The target is the bacterial regulatory protein RecX: MAAALRMLSRRGLSEGEIRERLAKKGIPPTEASAVIRRLQELGLVDDPELCAQLVRSYRETRSYGSAKIIWVLRARHFPPDLVEKILRESSSGEEELAAASAALRKRFRAGLPYGRQGAAKAYRFLAGRGFSPEMCRRAIGGFSFDIQEGEG

The starting design is a 63-residue minibinder: MSAEEEEERELREAVRMFKKYRRKRAENGEDVSPEDAELMKRFERILSRYLERWLKEEKEAAQ

Co-folded model of the target and the binder:
């Protein structure tokens, strides 16, 4: 019990993460569910609140796109329907574009080469961070325009 | 007045502290100070003892 709860004080844990830890300690599934319900009643476990907080953090501090956020939160055992709901409720196209633009400015501080090679490099980078094709195109378009104006 | 009432009060205080520190770390990325880490370790022990006792009582009531 104590080892399973140790991280709870230092970081939030999802219901799924706690269930996995209790199972590793040999606690039967029915008992694990009872413990989790009690933790929820005490306010120590709240998947919607934690999920929303993590989505915001990953977007703002790591500049992740939605596909990457889904992948990371799935690894933390959040229900898929909850993750999709929270992303729809906490996302705006402008916030996602700002995150993609910030990622480009950090990665390509010296700028991009003109032409298809520069655009392709920026696209592969943003795609790897989980941004949709539309967000990639919009962020790259705005980035190229800003660089041209700043240079000249 | 009873030992159970005192433990319940301590548990409620521990829960409040856990929620406060979790929220701060999630928002600001701050590490817990050594002094707060000791307090949190004590509260984790209190929570663990409470849950173990509560779970035993639930199992007995379910029989």
């Amino acid at each position: 019990m104590a080892a399973a709860l140790r991280m709870l004080s230092r970081r939030g844990l999802s219901e799924g993460e706690i269930r996995e830890r209790l199972a590793k300690k040999g606690i039967p599934p029915t008992e694990a569910s009872a413990v989790i319900r009690r933790l929820q009643e005490l306010g120590l476990v709240d998947d919607p609140e934690l999920c929303a907080q993590l989505v915001r953090s990953y977007r703002e501090t790591r500049s992740y796109g939605s596909a990457k956020i889904i992948w990371v939160l799935r690894a933390r055992h959040f229900p898929p329907d909850l993750v999709e709901k929270i992303l729809r409720e906490s996302s705006s196209g402008e916030e996602e574009l700002a995150a993609a633009s910030a990622a480009l400015r950090k990665r390509f501080r010296a700028g991009l080469p003109y032409g298809r090679q520069g655009a392709a490099k920026a696209y592969r980078f943003l795609a790897g961070r989980g941004f949709s094709p539309e967000m990639c195109r919009r962020a790259i378009g705005g980035f190229s325009f800003d660089i041209q104006e700043g240079e000249g | 007045m009873s030992a159970e009432e005192e433990e319940e009060r301590e548990l409620r205080e521990a829960v409040r502290m856990f929620k406060k520190y979790r929220r701060k770390r999630a928002e600001n990325g701050e590490d817990v100070s050594p002094e707060d880490a000791e307090l949190m370790k004590r509260f984790e022990r209190i929570l663990s003892r409470y849950l173990e006792r509560w779970l035993k009582e639930e199992k007995e009531a379910a029989q």

All structures and changes in binding described here come from computation, not from measurement.

## Variant 1: R22F, S48L, W54E

Together, R22F, S48L and W54E are computed to be strongly unfavorable. In the starting template, R22 and S48 hydrogen-bond to the backbone of target L44 and A2, respectively, while W54 rests against target A34 and R38. The new side chains can supply neither those bonds nor tryptophan's broad ring. The model cannot place this binder reliably, and no single mutation can be blamed.

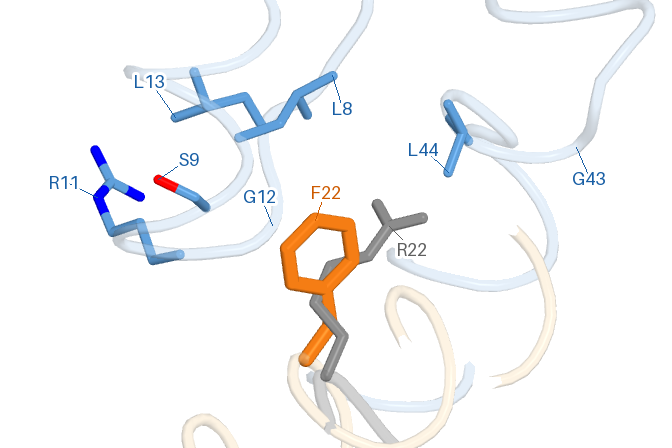
R22F near target G12 and L44, with the old side chain gray, the new one orange and target residues blue. These views use one predicted model apiece and draw its polar contacts as dashes; a bond that most other predictions lack is treated as absent in the text.

## Variant 2: E8D

E8D is predicted to be neutral. Neither acid makes a lasting target contact from this spot in the binder's first helix, which may explain why shortening it matters little. The template is unchanged.

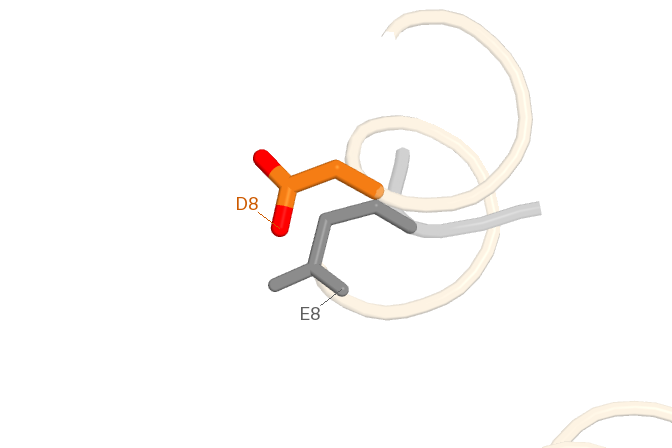
E8D, with no target residue close enough to draw.

## Variant 3: E27A

E27A makes a poorer predicted binder and is dropped. Neither side chain engages the target. Elsewhere, binder S48 loses its hydrogen bond and other contacts come and go, but nothing clearly explains the decline.

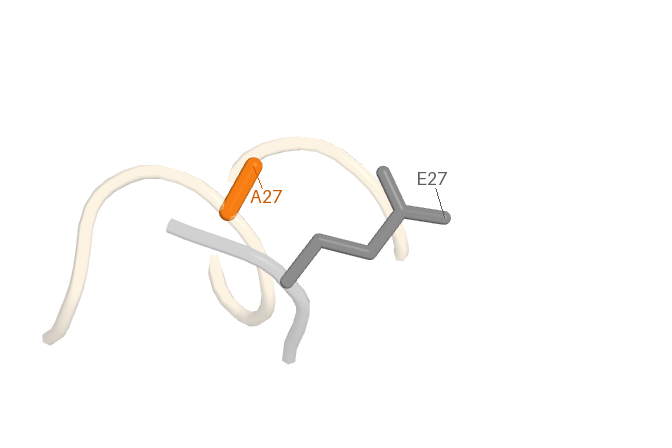
E27A, with the old binder overlaid on the new pose and no target residue near enough to show.

## Variant 4: Y50D

Y50D is computed to be favorable. Tyrosine, in the binder's second helix, lies against target R38 and hydrogen-bonds to it; aspartate forms a salt bridge instead. Pairing opposite charges plausibly drives the gain, although binder F18 and L51 also reach target L8 and L5, respectively. This becomes the template.

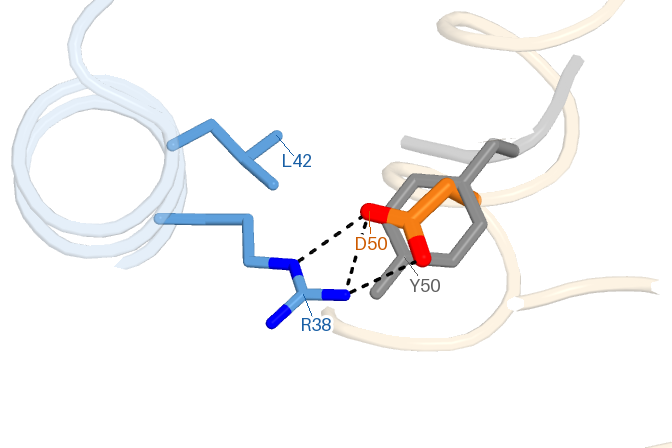
Y50D beside target R38 and L42.

## Variant 5: E8N, L11G, L47F

With E8N, L11G and L47F, the design is far less likely to bind, by the model, and is set aside. In the current template, E8 forms a salt bridge with target R38, L11 touches target L42, and L47 nestles among target L5, L39 and L44. No trustworthy complex emerges. Lost charge, a helix loosened by glycine or a bulky ring could each contribute.

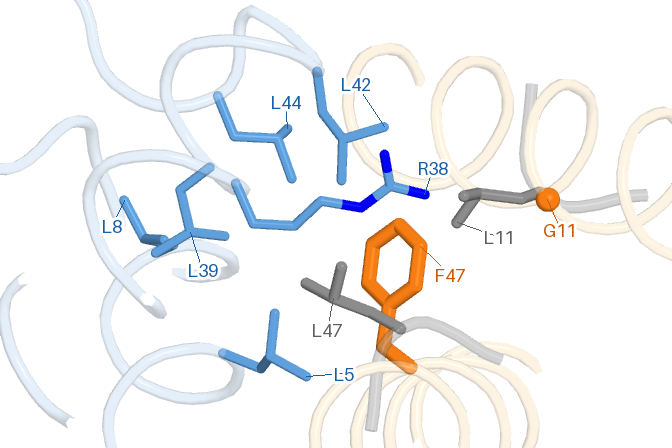
L47F and L11G near target L5, R38, L39, L42 and L44.

## Variant 6: L11A

The model finds L11A neutral, so the template stays. Leucine leans on target L42, whereas alanine only grazes it and target R38. Binder V15 now reaches L42, perhaps compensating. A large side chain seems unnecessary at position 11.

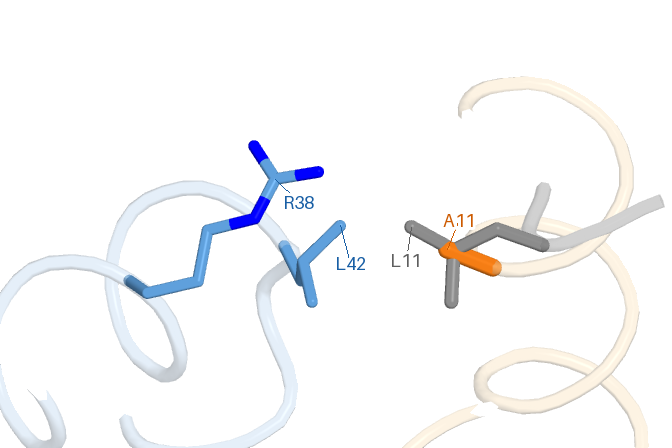
L11A next to target R38 and L42.

## Variant 7: E44R, W54Y, E57R

The combination of E44R, W54Y and E57R is predicted to be beneficial and becomes the template. Binder R44 keeps glutamate's contact with target R6, adds target L5 and hydrogen-bonds to target S9. Y54 gives up tryptophan's hydrogen bond to the backbone of target A34 but still covers A34 and R38. Position 57 stays off the target. Arginine's longer reach at 44 may help, though its effect is not isolated.

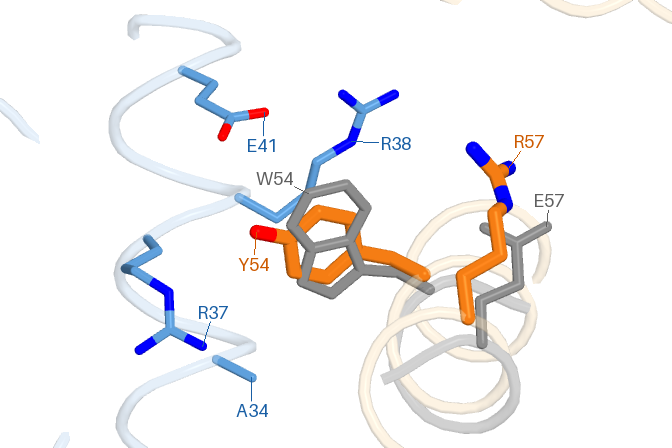
W54Y and E57R with target A34, R37, R38 and E41.

## Variant 8: V15G, M40F, E52P

V15G, M40F and E52P yield a much poorer predicted binder, which is discarded. In the template, V15 touches target L44, M40 touches target S9, and E52 has no steady partner. The new binding mode is too uncertain to interpret, but glycine and proline both tend to destabilize helices, and here each helix receives one.

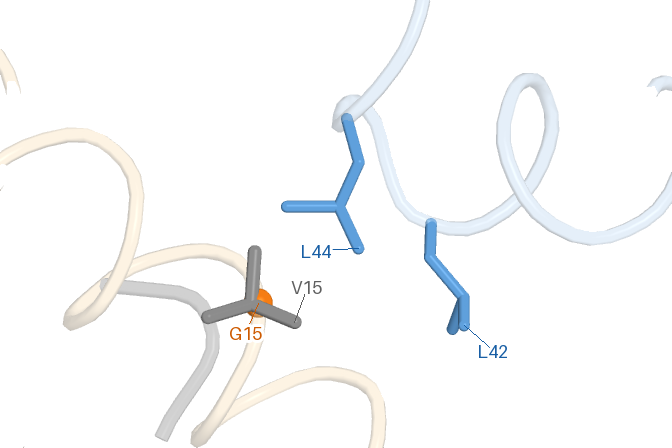
V15G facing target L42 and L44.

## Variant 9: L47F

L47F alone is predicted to be deleterious and is not kept. The ring retains leucine's contacts with target L5, L39 and L44 and adds target L8 and L42. However, binder L51 loses target L5, and binder K59 loses its salt bridge to target E31. The extra bulk may shift the rest of the helix, so touching more residues need not mean fitting better.

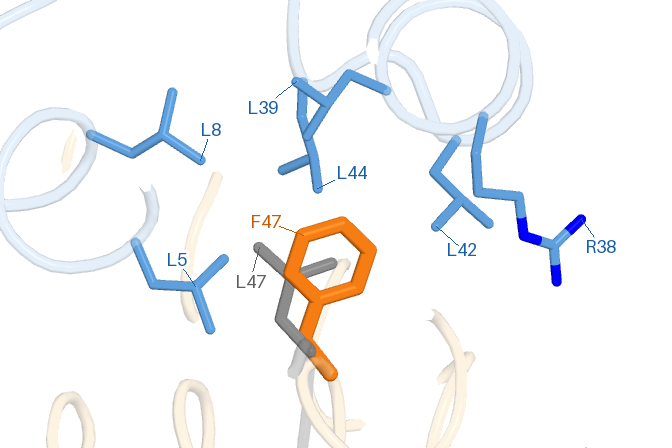
L47F among target L5, L8, L39, L42 and L44.

## Variant 10: E8N, L11A, E38R

E8N, L11A and E38R make a better predicted binder, the next template. N8 replaces a salt bridge to target R38 with a hydrogen bond, A11 still reaches target L42, and binder position 38 remains away from the interface. Binder R22 also gains contact with target R10 and a hydrogen bond to the backbone of target R11. L11A was neutral on an earlier template, but the source of this gain is unresolved.

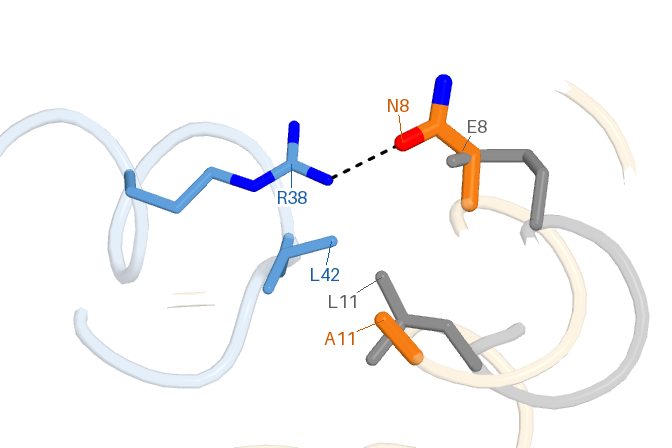
L11A and E8N beside target R38 and L42.

## Variant 11: F18E, Y21M, M40Y

F18E, Y21M and M40Y are computed to be highly unfavorable, leaving the template in place. F18 sits against target L8, S9 and L44; glutamate hydrogen-bonds to the S9 backbone but abandons both leucines. M21 loses tyrosine's contact with S9, which Y40 merely brushes. A polar bond is probably a poor trade for hydrophobic packing, though the mutations cannot be separated.

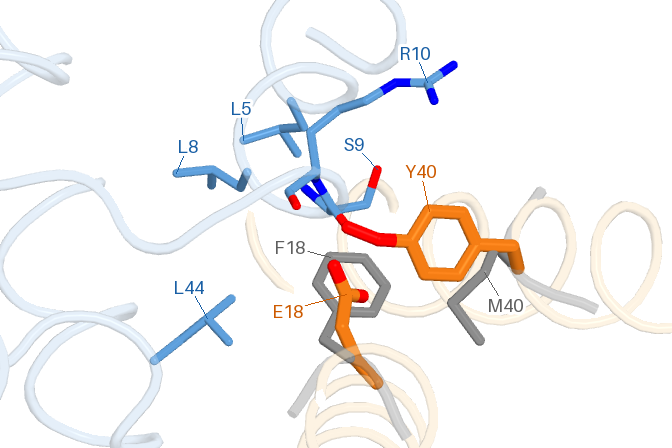
F18E and M40Y near target L8, S9 and L44.

## Variant 12: R12I, F18H, R44V

R12I, F18H and R44V are predicted to be severely deleterious and are not adopted. I12 loses arginine's hydrogen bond to the backbone of target E41 and only skims target L42. V44 preserves the contacts with target L5 and R6. H18, like glutamate before it, bonds to the backbone of target S9 while losing target L8 and L44, again suggesting that this site prefers a nonpolar side chain.

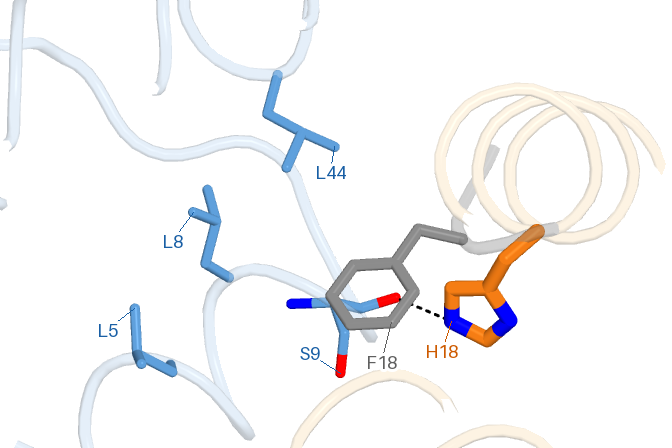
F18H with target L5, L8, S9 and L44.

## Variant 13: Y54D

By the model, Y54D is much less likely to bind, so tyrosine stays. Its ring lies across target A34 and R38, and with aspartate no dependable complex is found. Despite nearby target arginines, this position seems to need a broad surface more than a negative charge, consistent with the earlier variant containing W54E.

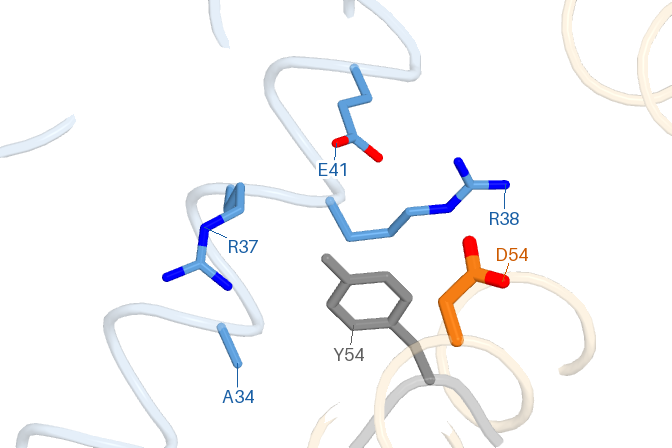
Y54D near target A34, R37, R38 and E41.

## Variant 14: R25Y

R25Y is predicted to be neutral and is not carried forward. Arginine touches target R10, bringing like charges together, while tyrosine makes no persistent contact. Lost packing and relieved repulsion may cancel.

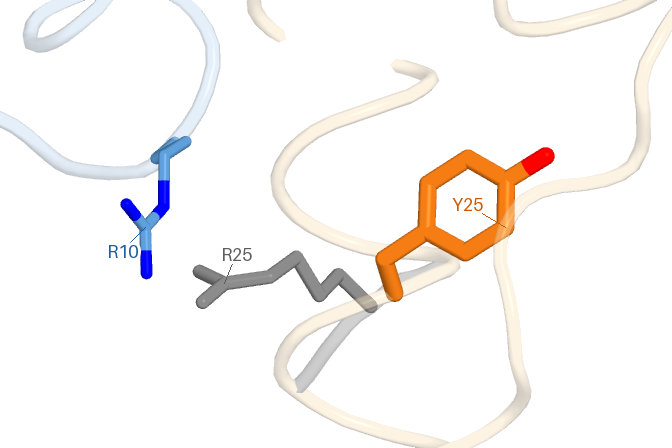
R25Y beside target R10.

## Variant 15: F18Y, R25W, L51F

A far poorer predicted binder results from F18Y, R25W and L51F, and the template holds. Binder L51 normally fits among target M1, L5, V35, R38 and L39, with F18 by target L8 and L44, and R25 by target R10. The variant's placement is unreliable. Crowding at 51 or a hydroxyl among leucines at 18 could be responsible.

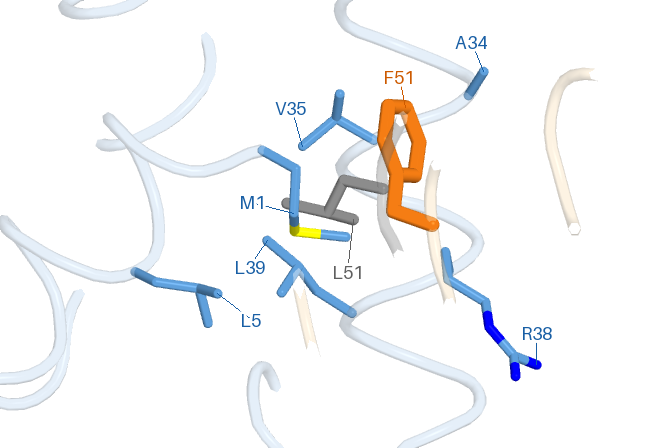
L51F amid target M1, L5, V35, R38 and L39.

## Variant 16: R12N, D50Y, L55Y

R12N, D50Y and L55Y are computed to be very unfavorable and are rejected. They shorten the side chain that bonds to the backbone of target E41, remove the salt bridge to target R38, and enlarge the leucine against target E31 and V35. The model settles on no credible arrangement. Undoing Y50D probably contributes, but the other mutations may too.

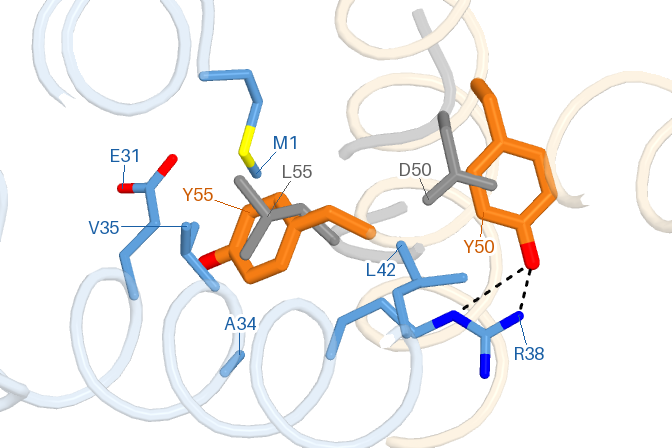
L55Y and D50Y near target E31, V35, R38 and L42.

## What the predictions favor

The best design is variant 10, a far better predicted binder than the start, with a confidently modelled interface. It carries E8N, L11A, E38R, E44R, Y50D, W54Y and E57R.

Its sequence is: MSAEEEENREAREAVRMFKKYRRKRAENGEDVSPEDARLMKRFRRILSRDLERYLKREKEAAQ

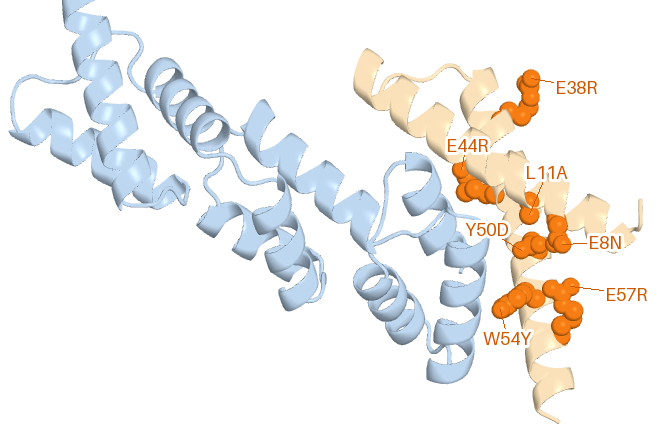
The final complex, with the target pale blue, the binder pale orange and side chains that differ from the start as orange spheres.

The predictions favor well-fitted nonpolar side chains on RecX's hydrophobic surface: binder V15 and F18 against target L8, L42 and L44, and binder L47, L51 and L55 along target L5, V35 and L39. Around target R38, they favor aspartate at binder position 50 and an aromatic ring at 54. Binder R12, R22 and R44 add backbone hydrogen bonds or packing, though none is tested alone. Alanine suffices at 11, and position 25 need not touch the target.

The clearest changes to avoid are aspartate at 54 and phenylalanine at 47. Combined mutations also argue, less decisively, against polar residues at 18, larger rings at 51 and 55, and glycine or proline within the helices.